The starting design was a 120-residue nanobody (VHH) directed at an IDEAL domain-containing protein from Bacillales. The structures and changes in binding described here were all computed, and none was checked by experiment.

Target sequence: MESYFVVTNKNGIKVQCLYYGNKQDNIVSGVETLKYGDILTVADYGKYVFGIGWYILIIVNEEINCFVPIKILEEAINSNNIQLMIELLTEHISLSYQLDKALEYKNKELFLCISNKHRHLQSLIEKISLISSAL

Starting nanobody: QVQLQESGGGLVQAGGSLRLSCAASGSISTNYDFGWYRQAPGKEREQVAGIDNDGSTDYADSVKGRFTISRDNDTVYLQMNSLKPEDTAVYYCAAHVLYSYRIFRAKTYWGQGTQVTVSS

This is the structural model for those sequences.
Amino acid sequence: MESYFVVTNKNGIKVQCLYYGNKQDNIVSGVETLKYGDILTVADYGKYVFGIGWYILIIVNEEINCFVPIKILEEAINSNNIQLMIELLTEHISLSYQLDKALEYKNKELFLCISNKHRHLQSLIEKISLISSAL
Amino acid sequence: QVQLQESGGGLVQAGGSLRLSCAASGSISTNYDFGWYRQAPGKEREQVAGIDNDGSTDYADSVKGRFTISRDNDTVYLQMNSLKPEDTAVYYCAAHVLYSYRIFRAKTYWGQGTQVTVSS
């Protein structure tokens, strides 16, 4: 079973990408920048690099394969620089409901707060949809 | 859960040989690698050999040509030849496991260790 993540840091994130090699003295790697709104598929395939540790295969926007150190991905998840797609979609639905309730109760302060969050998330979801349709 | 038990350590004279064994049991995911590590007094634990699921092997420079890691079903071996006093350490078997269901997690399982002492 694969997991889908979205890059939610507006400045993107930098990751080490392993291009080839299987041990410390023969790896070739570089730094790649994953952009805001990029869709990351985390594949069920890892490579343990002797002397370094685990890399996991990610697929960026269903186009680019990149082995990334799991430590980098764990840090990105823990810092909310990438988030599960299902969690973002669930939050969007929740905010839509809360927005309707703020209108119903005529709570202007709450409406403005929720509206700001909803607008930012809606913008991201539209960006994600555009990337998916281009593939 | 992986359980590892080492055997085969002991006292040997420089230039001699030992064969370490590691019995592995329990549930292992499809993403795994076995390794042998060692820790000498006052030093950090270091990996000396590794063998992946496909049978590909790798070694630390300090033991290349002298040590051979191998695997037979549930048993991982370390053949140690041309032993030197600086090889004296506690040797640990390890399983590096990657779980990738929904949220990935790496886990290293360790054996209890076996003492290897190389006298001059």
């Amino acid at each position: 079973m694969e997991s889908y993540f979205v890059v939610t840091n507006k400045n993107g994130i930098k990751v080490q990408c392993l291009y080839y090699g299987n041990k410390q003295d023969n790896i070739v790697s570089g730094v790649e920048t994953l952009k805001y709104g990029d869709i990351l598929t985390v594949a069920d395939y890892g490579k343990y690099v002797f002397g370094i540790g685990w890399y996991i295969l990610i697929i960026v926007n269903e186009e680019i394969n990149c082995f990334v150190p799991i430590k980098i991905l764990e840090e990105a998840i823990n810092s909310n620089n990438i988030q599960l797609m299902i969690e973002l979609l669930t939050e969007h639905i929740s905010l839509s409901y809360q927005l309707d309730k703020a209108l119903e109760y005529k709570n202007k302060e709450l409406f403005l707060c929720i509206s700001n969050k909803h607008r930012h998330l809606q913008s991201l979801i539209e960006k994600i949809s555009l990337i998916s349709s281009a593939l | 859960q992986v359980q590892l038990q080492e055997s085969g350590g002991g006292l040997v004279q420089a230039g001699g040989s030992l064969r370490l064994s590691c019995a592995a049991s329990g549930s292992i995911s499809t993403n795994y690698d076995f390794g042998w590590y060692r820790q000498a007094p006052g030093k950090e634990r270091e990996q000396v050999a590794g063998i992946d699921n496909d049978g590909s092997t790798d070694y630390a420079d300090s033991v290349k040509g002298r040590f051979t890691i191998s695997r037979d079903n549930d048993t991982v071996y370390l053949q140690m030849n041309s032993l030197k006093p600086e090889d004296t350490a506690v040797y640990y078997c390890a399983a590096h496991v990657l779980y990738s269901y929904r949220i990935f997690r790496a886990k290293t399982y360790w054996g209890q260790g076996t003492q290897v002492t190389v006298s001059s």

Numbering runs sequentially along each chain and follows no antibody scheme. In the starting model, the binder's CDR3 lay across a largely hydrophobic surface of target strands and helix that included Tyr48, Trp54, Ile56 and Ile70. CDR1 reached the target loop carrying Asp44 and Tyr45, while CDR2 and the framework met the target's Phe50 and Lys23. This nanobody served as the first baseline, the best design so far, on which each new design was built and against which it was compared.

The first design changed phenylalanine 104 to lysine in CDR3, where the ring had nestled among the target's Val42, Ile56, Ile70, Leu73, Glu74 and Ile77. Predicted affinity fell, and no reliable pose emerged. A charged amine was probably a poor fit for this mostly nonpolar pocket.

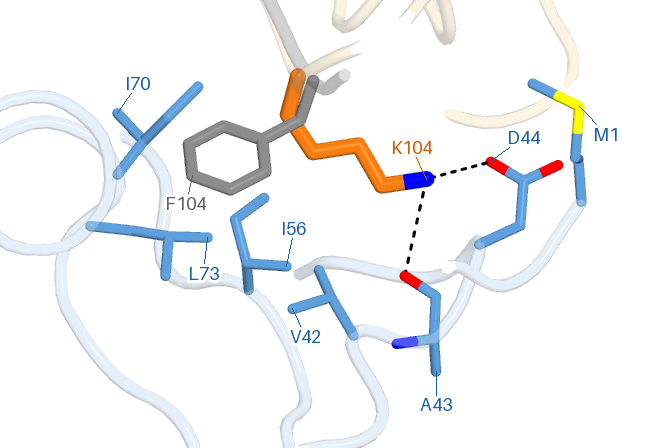
Phenylalanine 104 to lysine near the target's Val42, Ile56, Ile70 and Leu73, with the old side chain gray, the new one orange and target residues blue. Here and below, any dashes link polar atoms that lie close in one sampled model; only those that persist from model to model count as bonds in the text.

The next design combined aspartate 58 to glutamine in CDR2 with serine 100 to glycine in CDR3. The aspartate had rested against the target's Lys23 and Phe50, and the serine had hydrogen-bonded to its Asp44. Modelled binding was preserved. Gln58 bonded to the target backbone at Tyr48 and Phe50, and the binder's Asp52 and Asp54 formed salt bridges with Lys47. These gains may have offset losses that included the serine's bond. Neither substitution was kept.

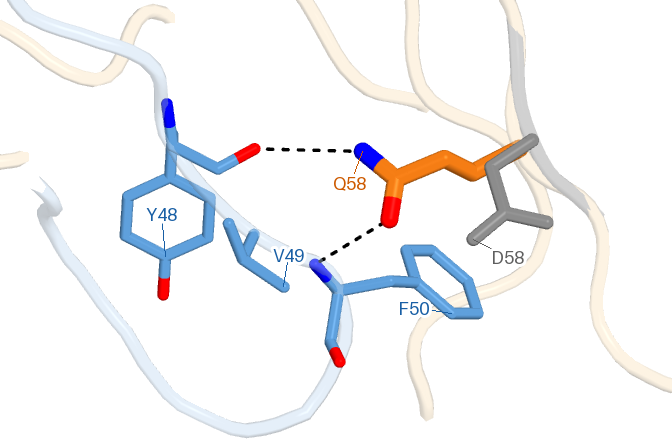
Aspartate 58 to glutamine beside the target's Tyr48, Val49 and Phe50, with the old binder laid onto the new pose.

Arginine 102 to isoleucine altered a CDR3 residue whose backbone had bonded to the target's Ser3. Expected affinity was lower, and the binder could not be placed with confidence. A backbone bond does not require arginine, so the contacts left this result unexplained.

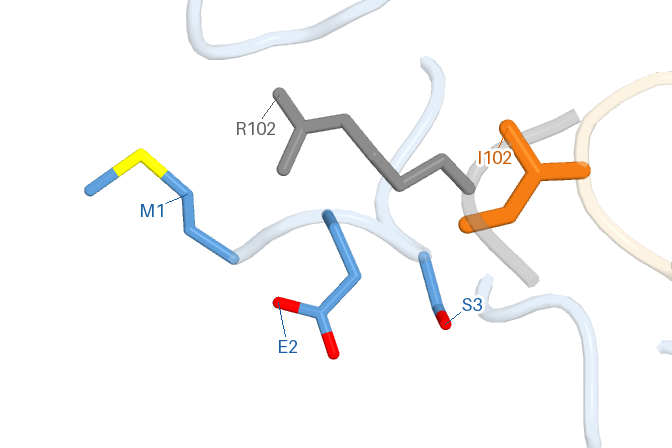
Arginine 102 to isoleucine beside the target's Met1, Glu2 and Ser3.

In CDR1, asparagine 31 to tyrosine replaced a residue that had bonded to the target's Asp44 and Gly46 backbone while touching Tyr45 and Trp54. Computed binding deteriorated, with no dependable pose. The large ring probably could not reproduce the compact amide's hydrogen bonds.

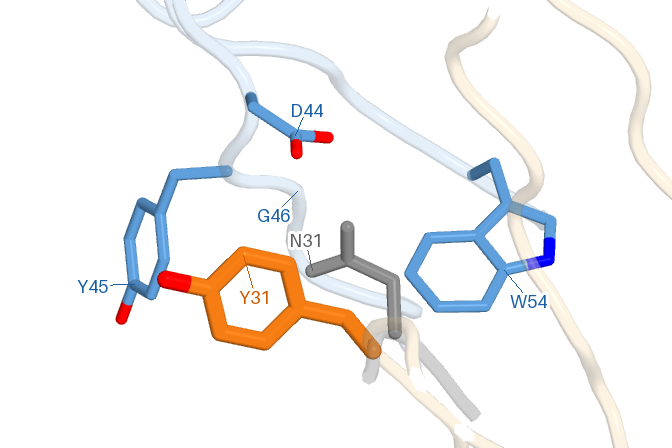
Asparagine 31 to tyrosine among the target's Asp44, Tyr45, Gly46 and Trp54.

Glycine 50 to asparagine in CDR2 was paired with leucine 98 to arginine in CDR3. The glycine had only grazed the target's Phe50, whereas the leucine had sat against Trp54, Ile56 and Ile70. Predicted affinity fell sharply, and the pose became uncertain. Placing a charge against that hydrophobic patch was a plausible cause, although the two effects were not separated.

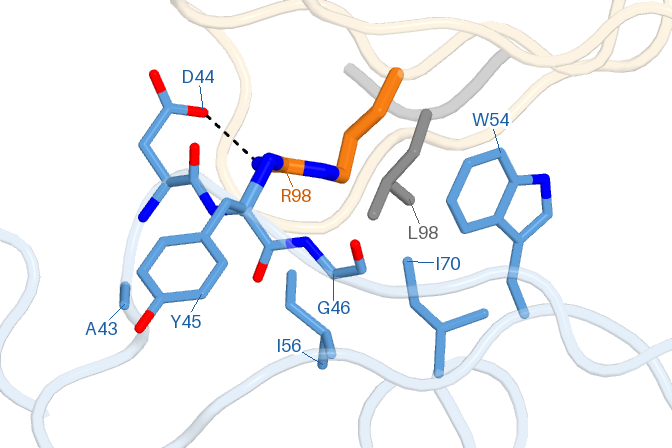
Leucine 98 to arginine near the target's Trp54, Ile56 and Ile70.

Serine 100 to aspartate put an acid in place of the hydroxyl that had bonded to the target's Asp44. Binding was predicted to be preserved. Asp100 made no steady contact, but the binder's neighbouring Tyr101 settled against the target's Val42, Ala43 and Asp44, perhaps compensating. The baseline stayed as it was.

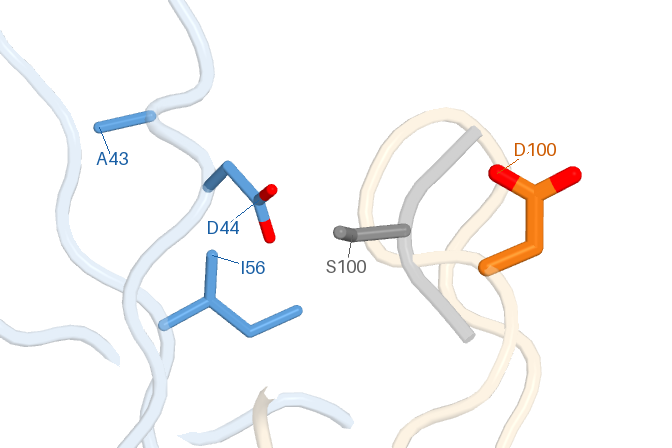
Serine 100 to aspartate near the target's Ala43, Asp44 and Ile56.

Another design joined leucine 98 to aspartate with phenylalanine 104 to tryptophan, changing both residues that had touched the target's Ile56 and Ile70. Expected affinity was much lower, and no convincing complex was obtained. A buried carboxylate, an oversized ring or both could have been responsible.

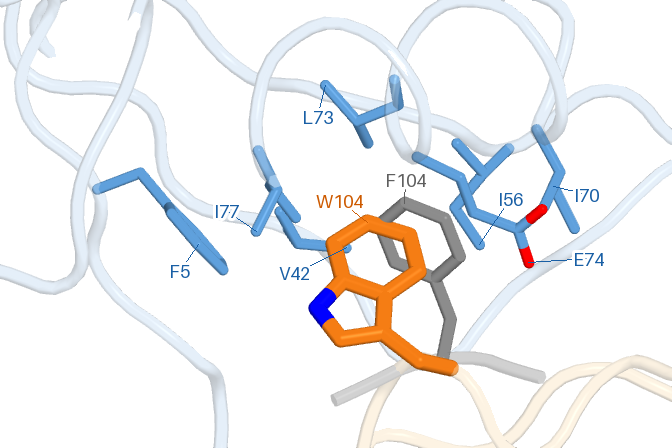
Phenylalanine 104 to tryptophan among the target's Val42, Ile56, Ile70, Leu73 and Ile77.

Aspartate 58 to threonine, beside the target's Lys23 and Phe50, accompanied histidine 96 to arginine in CDR3. The histidine had bonded to the target's Tyr48 and lain against both that ring and Trp54. Modelled binding deteriorated, leaving the placement in doubt. Arginine may have fitted poorly between the aromatics, but the threonine could also have contributed.

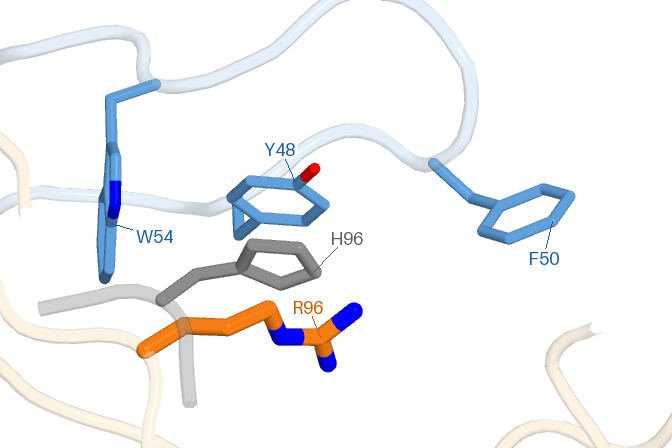
Histidine 96 to arginine beside the target's Tyr48, Phe50 and Trp54.

Tyrosine 32 to leucine, at a CDR1 position that had brushed the target's Trp54, was combined with leucine 98 to arginine on the patch formed by Trp54, Ile56 and Ile70. Predicted affinity dropped steeply, again without a trustworthy pose. Its recurrence in two large losses cast suspicion on Arg98.

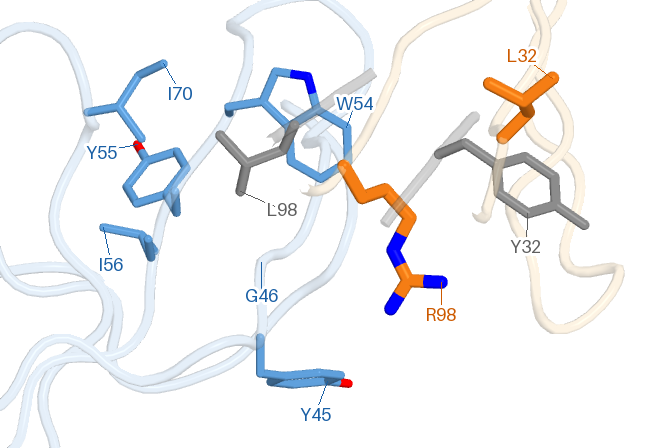
Leucine 98 to arginine and tyrosine 32 to leucine near the target's Trp54, Ile56 and Ile70, with the variant laid onto the earlier design's pose.

Tyrosine 59 to phenylalanine, in CDR2 at the fringe of the target's Phe50, came with leucine 98 to glutamine on the same hydrophobic patch. Computed binding was greatly diminished, and the pose was unresolved. If position 98 was the cause, even an uncharged polar group suited it badly.

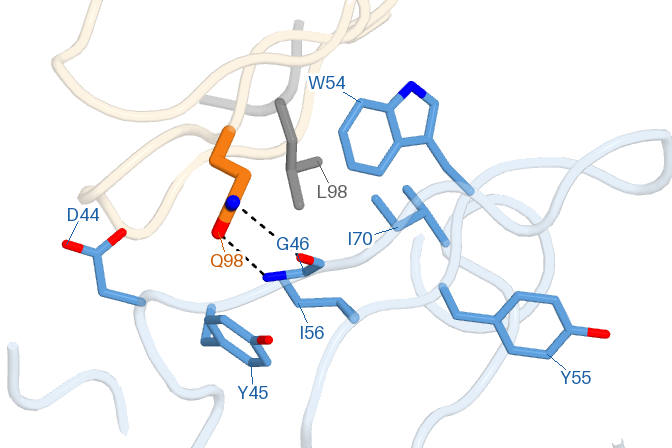
Leucine 98 to glutamine near the target's Trp54, Ile56 and Ile70.

Serine 100 to threonine added a methyl group to the residue that had bonded to the target's Asp44. Expected affinity was higher. Thr100 kept the bond and the close contact, although the binder's Tyr37 lost its bond to the target's Tyr48. The branched side chain may have steadied the loop, but the contacts showed no clear gain. This design became the baseline.

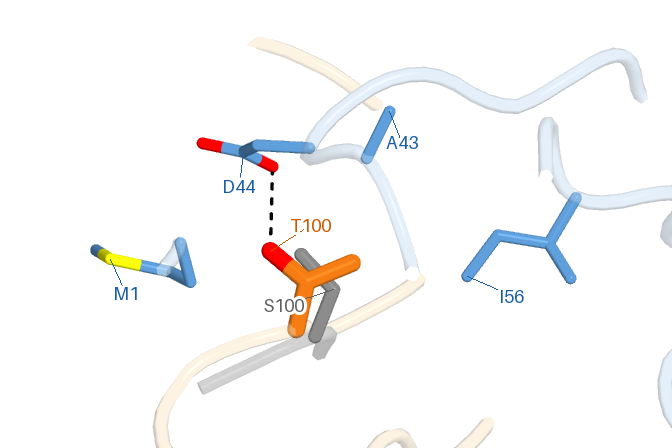
Serine 100 to threonine near the target's Ala43, Asp44 and Ile56.

Leucine 98 to isoleucine exchanged one isomer for another against the target's Trp54, Ile56 and Ile70. Predicted binding deteriorated severely, and no pose was credible. Since this substitution stood alone and retained both size and hydrophobicity, the site appeared to depend on the shape of leucine itself.

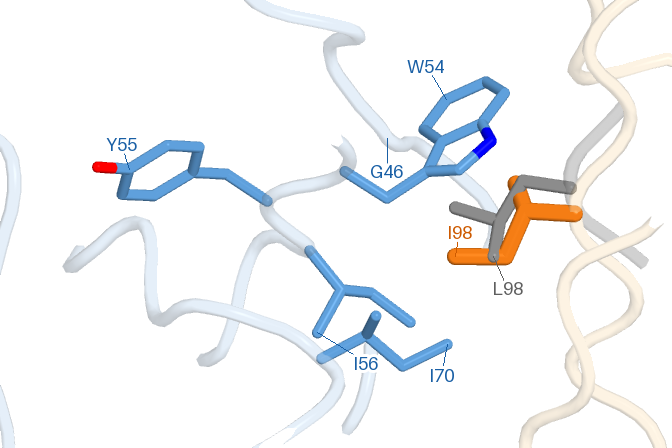
Leucine 98 to isoleucine beside the target's Trp54, Ile56 and Ile70.

Aspartate 33 to alanine in CDR1 was made with serine 56 to aspartate in CDR2. Asp33 had leaned on the target's Tyr48, and Ser56 had skimmed Asn22 and Lys23. Modelled affinity rose. Ala33 touched both Tyr48 and Phe50, Asp56 formed a salt bridge with the target's Lys47, and the binder's Asp54 bonded to Tyr45. Removing a charge from an aromatic surface and adding one near a lysine could each have helped, and both were carried forward.

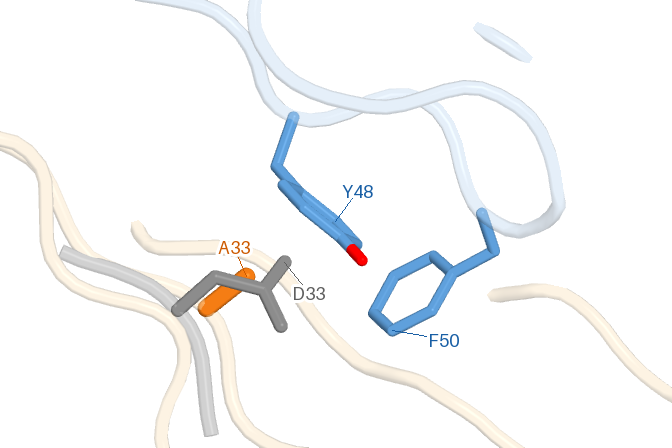
Aspartate 33 to alanine beside the target's Tyr48 and Phe50.

Threonine 30 to serine and tyrosine 32 to isoleucine changed CDR1 residues in marginal contact with the target's Asp44 and Trp54, respectively. Predicted binding was enhanced. Ser30 held no steady contact and Ile32 remained peripheral. However, the binder's Asn53 now bonded to the target's Gly46 backbone and met Trp54, and its Asp54 rested on Tyr45, while Ala33 left Phe50. The benefit may therefore have come indirectly, through the seating of CDR2. The pair entered the baseline.

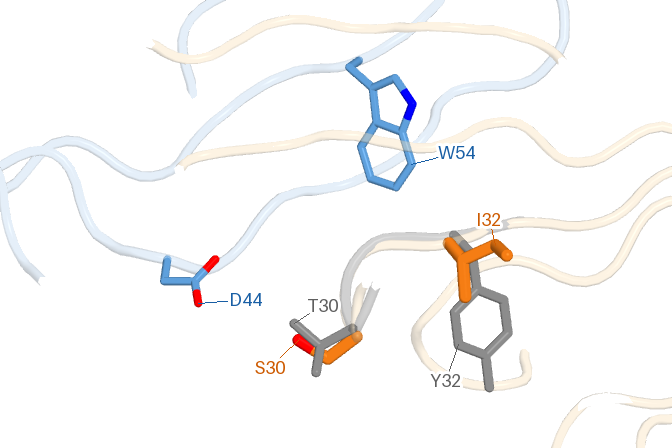
Tyrosine 32 to isoleucine and threonine 30 to serine near the target's Asp44 and Trp54.

Glycine 50 to tyrosine and aspartate 58 to tyrosine introduced two rings near the target's Phe50. The glycine had scarcely reached it, while the aspartate had touched it and by now formed a salt bridge with Lys23. Expected affinity was lower. Tyr50 contacted the target's Tyr48 and Phe50 and bonded to the latter's backbone, but Tyr58 made little contact, and the binder's Asp52 lost its hold on Phe50. Crowding was one possible explanation.

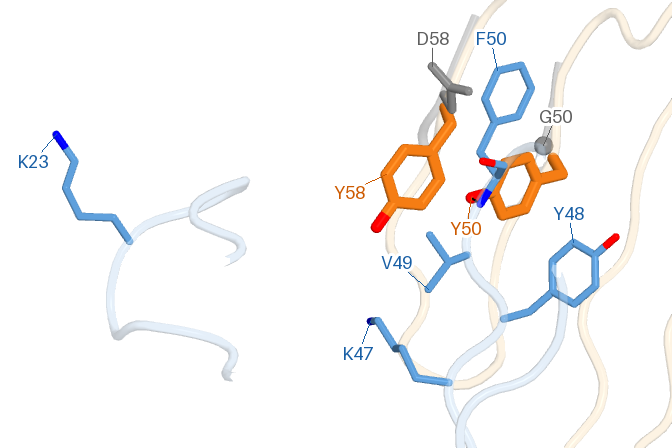
Aspartate 58 to tyrosine and glycine 50 to tyrosine near the target's Lys23, Lys47, Tyr48 and Phe50.

Aspartate 58 to leucine and threonine 100 to histidine replaced the residues that had bridged to the target's Lys23 and bonded to its Asp44. Computed binding remained comparable. Leu58 lay against the target's Gln24, Asp25 and Phe50, His100 touched Asp44 without bonding, and the binder's Asp52 and Asp56 found hydrogen bonds to Gln24. New contacts apparently balanced the lost ones, and the baseline was retained.

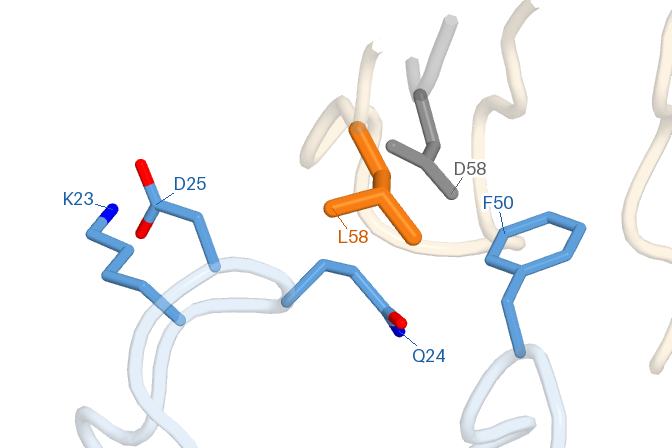
Aspartate 58 to leucine beside the target's Lys23, Gln24, Asp25 and Phe50.

Isoleucine 51 to leucine, at a CDR2 position just within reach of the target's Phe50, was combined with threonine 100 to proline, which removed the hydroxyl bonded to Asp44. Predicted affinity stayed level. Leu51 remained marginal and Pro100 still touched Asp44. The binder's Asp52 traded its bridge with Lys47 for a bond to the target's Asn22, and its Asn53 bonded to the Tyr48 backbone, suggesting another roughly even exchange. Neither substitution was adopted.

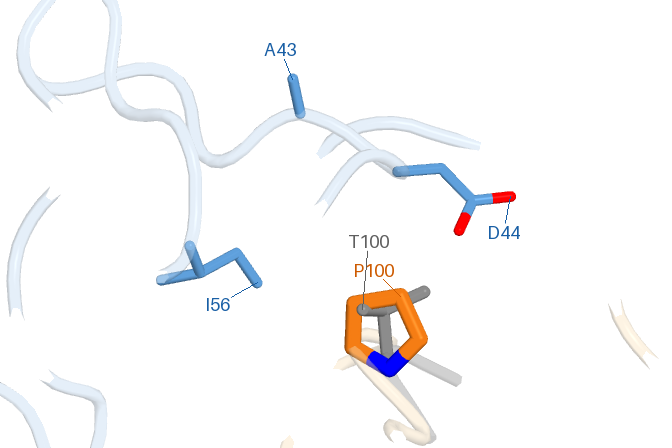
Threonine 100 to proline near the target's Ala43, Asp44 and Ile56.

The best design overall thus carried Ser30, Ile32, Ala33, Asp56 and Thr100. It was predicted to bind far better than the starting nanobody, with a moderately confident interface.

Final sequence: QVQLQESGGGLVQAGGSLRLSCAASGSISSNIAFGWYRQAPGKEREQVAGIDNDGDTDYADSVKGRFTISRDNDTVYLQMNSLKPEDTAVYYCAAHVLYTYRIFRAKTYWGQGTQVTVSS

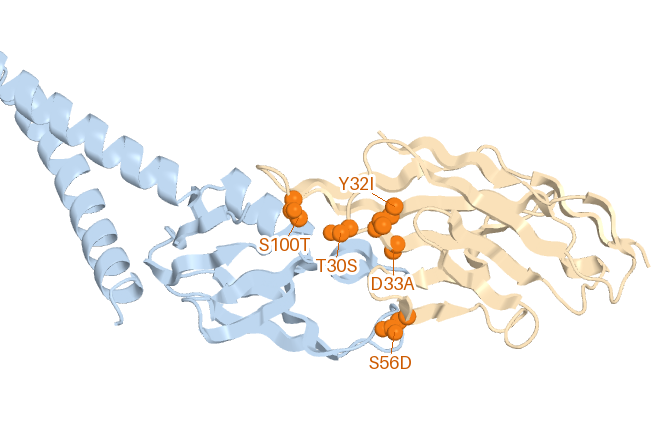
The whole final complex, with the target pale blue, the binder pale orange and side chains that differ from the start shown as orange spheres.

Taken together, the predictions favored a hydrophobic CDR3 core, with Leu98 against the target's Trp54, Ile56 and Ile70, and Phe104 in the adjoining pocket. Around it they favored the compact polar Asn31 at the target's Asp44 and Gly46, His96 and a small Ala33 at Tyr48, and an acidic CDR2 facing Lys23 and Lys47. In the best model those salt bridges came from Asp58 and Asp52, with Asp56 no longer supplying one. Threonine was preferred at position 100, although designs with several other residues there held level. The predictions argued against any tested replacement of Leu98, even isoleucine, and against lysine at 104, tyrosine at 31, isoleucine at 102 and paired tyrosines at 50 and 58.